Student: How does a small protein hold on to a site where oily leucines lie among charged side chains, many of them positive? The target is an RNA polymerase sigma factor 70 region 4 type 2 domain-containing protein from Streptomyces.

Target sequence: MNRRHRTRHRTRRRTGRRPEFGSYAAAAWPRLLRTAHLLTGDPAEADALARTALSDAYAHWRRIPGDDTDFYVRRLLVRRHLGRRLRRTGPGPKTPLARALATLPARQRVVLVLRLGEELGRLETAEMLGWSVGAVKWHERRGLKALGAA

Starting minibinder, 64 residues: MKTKKDVEDMFRLKLQMRYGIPNGGDPTASKNYSKEEVKEINKEVRKEVEKKYEEDKEEKKKKR

Predicted starting complex, target first:
């Protein structure tokens, strides 16, 4: 943790820029779960993914820049999802949107969920994923085309 | 976004992914929002998507 707090003990000690983890997790949980469900198409997998992302964030909480906490937690979630192996699905997605998203390659699905569900710009999405902006545009266009046909 | 169809597809998908509003913004089909709230959401999302469409057109003109 940055030691600025020690030098501002009396003037700023009540609030840092980074929220307490428990408060952040409670506020962010519905959004993280929604994102995880869009990505996985399965409630149990979505719960596991969102919990894993928060667990990873907790382990590094003191090192996450305070004004970037949502960015880092979203990045943990989507990168964990992209690193997962393909799994056999159970009964399959329950909603038309979940079924449509399940037809996409994982990279296209992630791009659409970040761009449309999370409202990230293309630059922000590229930064989060570690890709070029061109790659984000390409996957976005392919994903939109595929979903338009569904 | 290249075409008007792309605009409509983007509008529909943003409504579904962000708000759970189906059927292209049908005010009667939302579980989470009143009819009036859906109408306002539709207006704001459409404005956002159309703004992006115009921005994409301007980028294409600069590359010609």
């Amino acid at each position: 943790m940055n030691r600025r707090h020690r030098t501002r003990h009396r003037t700023r000690r009540r609030t840092g820029r980074r929220p307490e983890f428990g408060s952040y997790a409670a506020a962010a949980w519905p959004r993280l779960l929604r994102t995880a469900h869009l990505l996985t198409g399965d409630p149990a997998e979505a719960d596991a993914l969102a919990r894993t992302a928060l667990s990873d964030a907790y382990a590094h909480w003191r090192r996450i820049p305070g004004d970037d906490t949502d960015f880092y937690v979203r990045r943990l979630l989507v990168r964990r999802h992209l690193g997962r192996r393909l799994r056999r699905t159970g009964p399959g997605p329950k909603t038309p949107l979940a079924r449509a998203l399940a037809t996409l390659p994982a990279r296209q699905r992630v791009v659409l969920v970040l761009r449309l569900g999370e409202e990230l710009g293309r630059l922000e999405t590229a930064e989060m994923l570690g890709w070029s902006v061109g790659a984000v545009k390409w996957h976005e266009r392919r994903g939109l085309k595929a979903l338009g046909a569904a | 976004m290249k075409t008007k169809k792309d605009v409509e597809d983007m509008f529909r998908l943003k409504l579904q992914m962000r708000y759970g509003i189906p059927n292209g913004g049908d005010p009667t089909a939302s579980k989470n929002y009143s009819k009036e709230e859906v109408k306002e959401i539709n207006k704001e999302v459409r404005k956002e998507v159309e703004k992006k469409y115009e921005e994409d057109k301007e980028e294409k003109k600069k590359k010609r």

Tutor: It has to cover nonpolar surface while accommodating the charges around it. All the structures and outcomes here come from computer predictions, not laboratory measurements. Each trial is compared with the best design so far, which we call the reference.

Student: The first trial makes E48->F and K52->A in the binder's second helix. What happens?

Tutor: Predicted binding is weaker. Both original residues sit near like charges, E48 by target E119 and K52 by target R122, so removing them looks reasonable. But the variant cannot be placed reliably on the target, and neither change can be blamed alone. The start remains the reference.

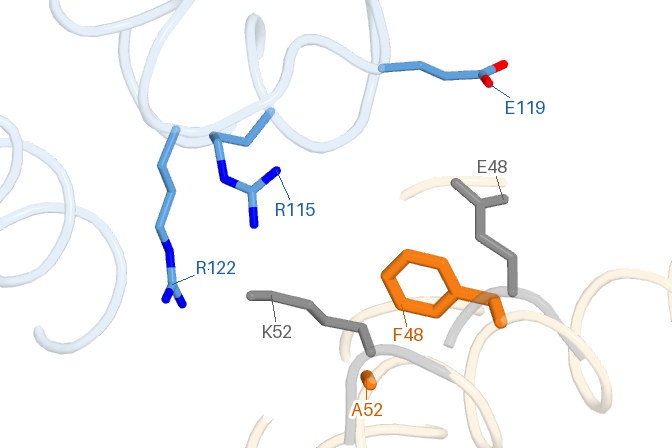
E48->F and K52->A are laid onto the reference pose near target R115, E119 and R122, with old side chains gray, new ones orange and target residues blue. Only one of the repeated predictions is pictured each time, with dashes for its possible hydrogen bonds; a bond that most other predictions lack is treated as absent in the text.

Student: What about R18->H, in the first helix?

Tutor: That is expected to hurt. The arginine rests against target G117 and E119 and forms a salt bridge with the latter. Histidine is shorter and mostly neutral, so it probably cannot replace that pairing, though the variant's placement is too uncertain to tell.

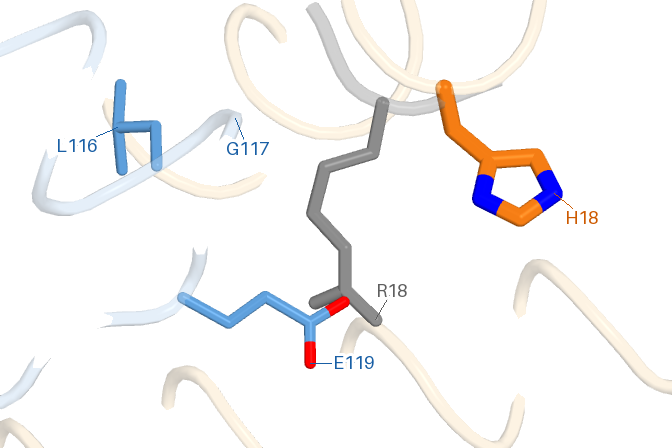
R18->H is shown with target L116, G117 and E119.

Student: And reversing a charge with K52->E?

Tutor: The modelled interface improves greatly, and this becomes the reference. A lysine close to positive target R122 gives way to a glutamate that forms a salt bridge with target R115. Elsewhere, binder D6 meets target L144, binder R18 hydrogen-bonds to the backbone of target L116, and binder E48 no longer crowds target E119. Turning repulsion into attraction seems to seat the whole binder better.

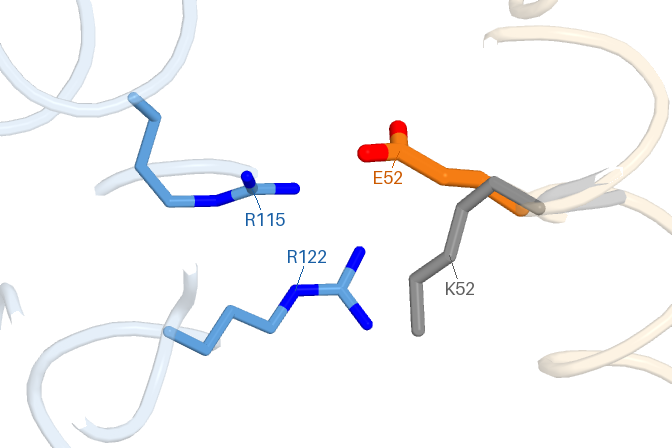
K52->E is shown with target R115 and R122.

Student: Back in the first helix, what does D9->T do?

Tutor: It brings a predicted gain and is carried forward. Aspartate only grazes target L144 and G148, whereas threonine settles against both, plausibly because its methyl group suits a nonpolar patch better than a charge does. Binder D6 also gains a salt bridge with target K145, although binder E52 now lies near the negative target E140.

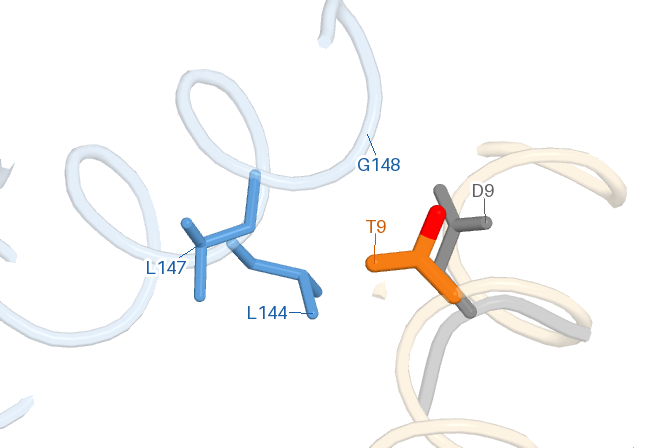
D9->T appears beside target L144, L147 and G148.

Student: M17->I exchanges one hydrophobic residue for another. How does it fare?

Tutor: The variant is expected to be a weaker binder. Methionine reaches among target L38, L97, L101, L112, L116 and G117. Isoleucine keeps the backbone hydrogen bond to target R34, but of that cluster it touches only L97 and L116. Its shorter, branched chain apparently lacks the reach, so M17 stays.

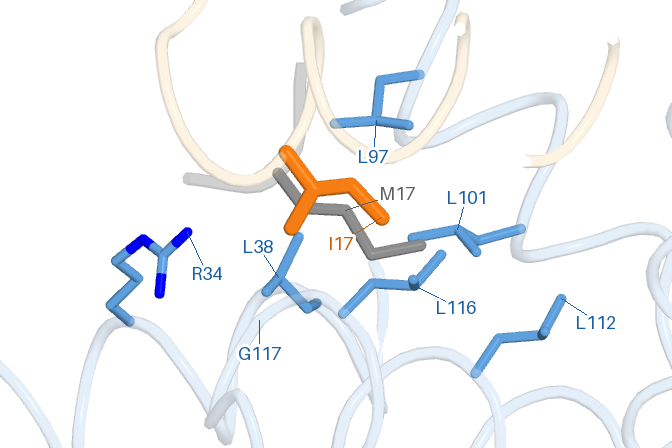
M17->I is shown among target R34, L38, L97, L101, L112 and L116.

Student: What follows from M10->R?

Tutor: The modelled interface deteriorates. Arginine keeps methionine's contacts with target L116 and L144 and adds a salt bridge to target E140, but it brings positive charge near target R115 and R122. The salt bridges from binder D6 to target K145 and from binder E52 to target R115 disappear. The new pairing seems not to repay that disruption.

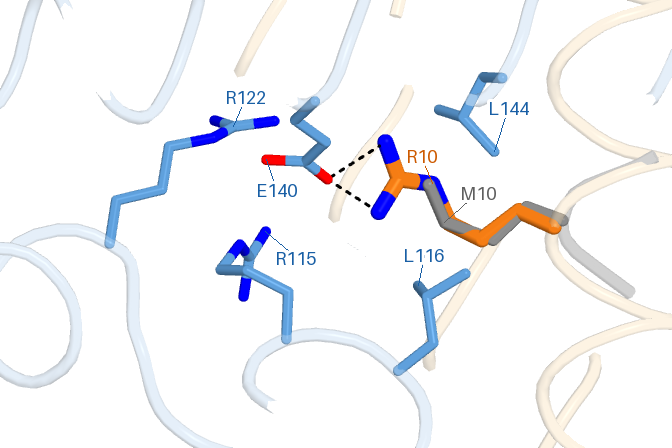
M10->R appears with target R115, L116, R122, E140 and L144.

Student: Suppose K2->I, in the binder's opening loop, comes together with T9->V.

Tutor: Predicted binding is about the same, so neither is kept. Isoleucine removes a positive charge beside target R141 and only brushes target R122. Valine retains threonine's contact with target L144 but not G148, and binder D56 loses its salt bridge to target R122. The effects may cancel, or each may be small.

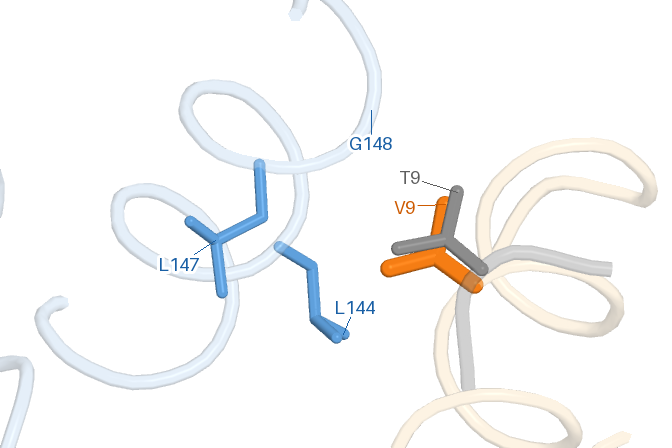
T9->V is shown with target L144, L147 and G148.

Student: How about L13->Q, in the first helix?

Tutor: That gives a predicted loss. Glutamine touches target L116 and L147 just as leucine does, but a polar amide is probably a poor partner for those oily side chains. Binder D6 also loses its salt bridge with target K145.

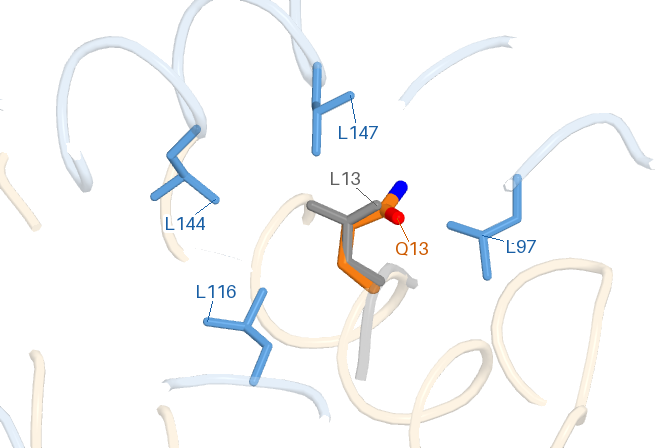
L13->Q appears among target L97, L116, L144 and L147.

Student: What is the outcome of Y33->F, in a binder loop?

Tutor: The modelled interface is essentially unchanged, and Y33 stays. Neither ring makes a lasting contact with the target, so the hydroxyl presumably matters little to the interface.

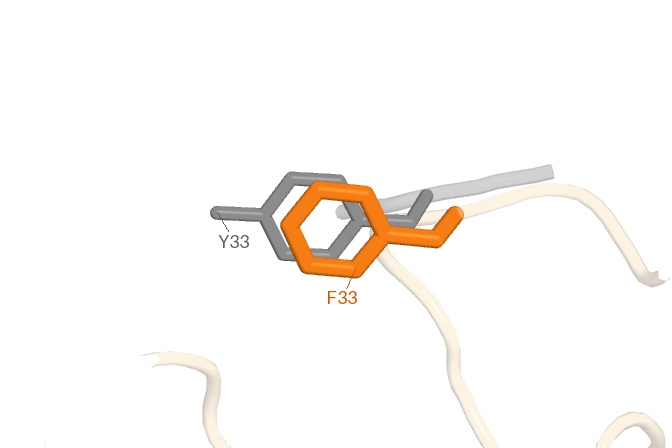
Y33->F is shown with no target residue close enough to draw.

Student: And R18->Y?

Tutor: Predicted binding is much weaker. Arginine supplies both the salt bridge to target E119 and the hydrogen bond to the backbone of target L116. The tyrosine variant has no dependable placement, so its contacts are unknown. Together with the histidine trial, this suggests that a ring cannot stand in for a long, positive hydrogen-bond donor here.

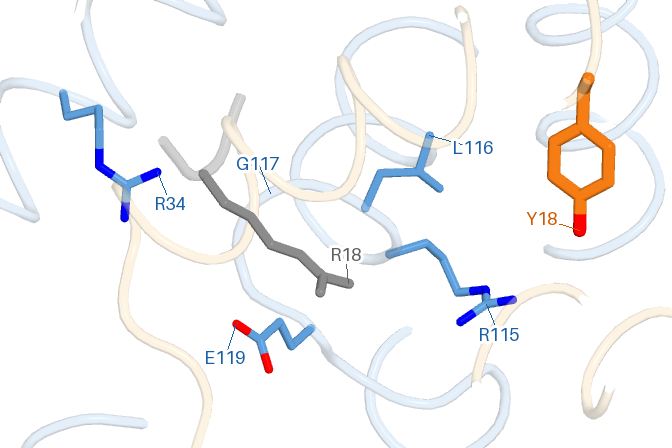
R18->Y is laid onto the reference pose near target R34, R115, L116, G117 and E119.

Student: D6->E lengthens an acidic side chain in the first helix. What does that do?

Tutor: It is expected neither to help nor to hurt, and the reference stands. Aspartate pairs with target K145, while glutamate pairs with target R141 and still lies against K145. Both touch target L144. It looks like an even trade of salt bridges.

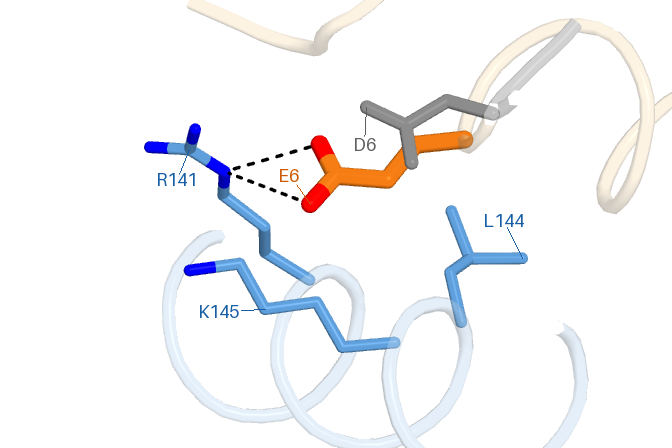
D6->E is shown with target R141, L144 and K145.

Student: What about L13->M?

Tutor: Predicted binding holds about level, so L13 remains. Methionine keeps the contact with target L147 and gives up target L116, while binder M17 picks up target V113. Set beside the glutamine trial, this suggests that nonpolar character matters more here than exact shape.

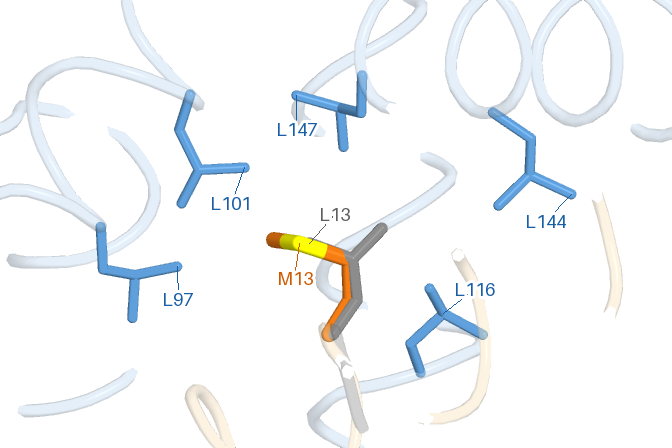
L13->M appears among target L97, L101, L116, L144 and L147.

Student: How do K2->L and K60->E, at opposite ends of the binder, fare together?

Tutor: This variant is expected to be a stronger binder, and both changes enter the reference. Leucine removes the like charge beside target R141, though it only skims target R122 and L144. Binder K60 has no stable partner, but E60 forms a salt bridge with target K137. Binder E59 also pairs with target R122, and binder M17 reaches target V113. Better charge matching is a likely reason, but the trial cannot divide the credit.

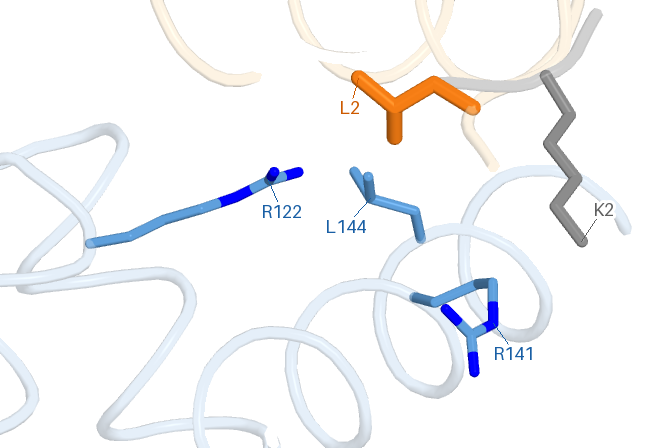
K2->L is shown with target R122, R141 and L144.

Student: What happens with D6->Y plus M17->I?

Tutor: There is a large predicted loss. Tyrosine gives up the salt bridge to target K145 for a hydrogen bond to target E140 and contact with R141 and L144. Isoleucine again reaches only L97 and L116 of the target's leucine cluster, and binder R18 loses its hydrogen bond to the target backbone. M17->I is unfavorable alone on an earlier reference, so it probably contributes; tyrosine's share is uncertain.

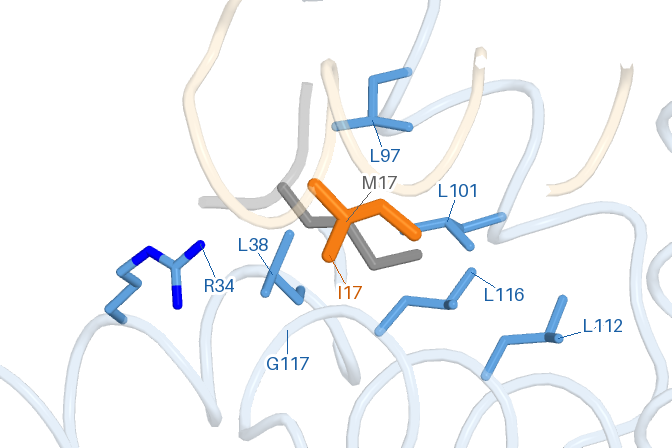
M17->I appears with target R34, L38, L97, L101, L112 and L116.

Student: And D6->W with M10->I?

Tutor: The modelled interface deteriorates sharply. Tryptophan leans on target R141 and L144 but cannot form aspartate's salt bridge. Isoleucine keeps methionine's contact with target L144 and loses L116. Binder R12 also loses its hydrogen bond to the backbone of target L147. The first helix may sit less snugly, through either change or both.

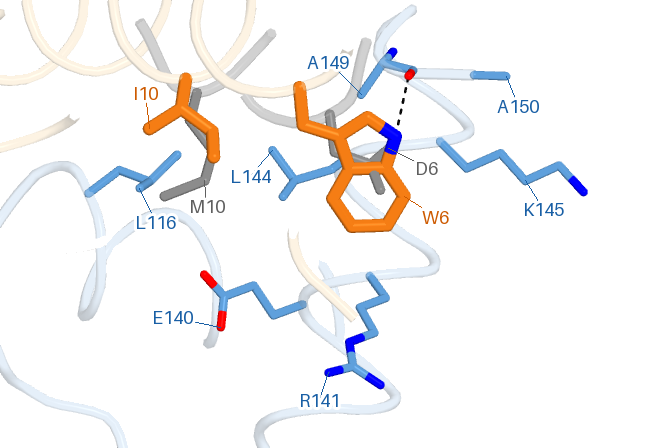
D6->W and M10->I are shown with target L116, E140, R141, L144 and K145.

Student: What about D6->Y with M17->F?

Tutor: That pair is expected to hurt badly. Phenylalanine retains most of methionine's contacts but misses target L112. Tyrosine hydrogen-bonds to target R122 in place of the K145 salt bridge, and binder R18 loses its hold on target G117 and the L116 backbone. Bulkier side chains may displace the helix, but neither change is tested alone.

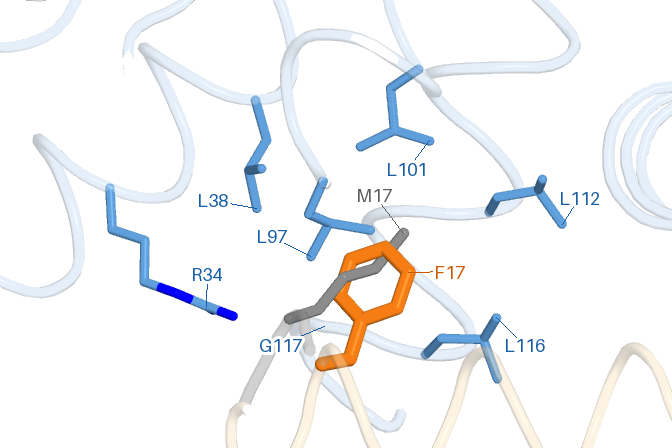
M17->F appears among target R34, L38, L97, L101, L112 and L116.

Student: Which design comes out best overall?

Tutor: The one carrying K2->L, D9->T, K52->E and K60->E. Its predicted binding is much stronger than the start's, and its interface is modelled with confidence.

Final sequence: MLTKKDVETMFRLKLQMRYGIPNGGDPTASKNYSKEEVKEINKEVRKEVEKEYEEDKEEEKKKR

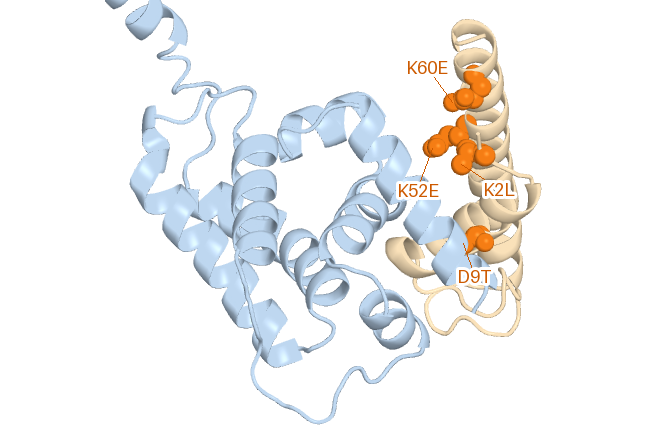
The final complex is shown with the target pale blue, the binder pale orange and the side chains that differ from the start as orange spheres.

Student: So what does this target want from a binder?

Tutor: The predictions favor a nonpolar face on the first helix, with matched charges around it. Binder M17 reaches into the target's leucine cluster, while M10 and a leucine or methionine at 13 cover the patch formed by target L116, L144 and L147. Position 9 suits a small, uncharged residue such as threonine. At the edges, they favor arginine at 18 for target E119 and probably an acid at 6 for target K145 or R141. On the second helix, acids at 52, 56, 59 and 60 face target R115, R122 and K137, with the clearest evidence for E52.

They disfavor positive charge beside the target's arginines, a polar side chain at 13, isoleucine at 17 and rings at 18. Aromatics at 6 or 17 and isoleucine at 10 also look risky, though they appear only in paired changes.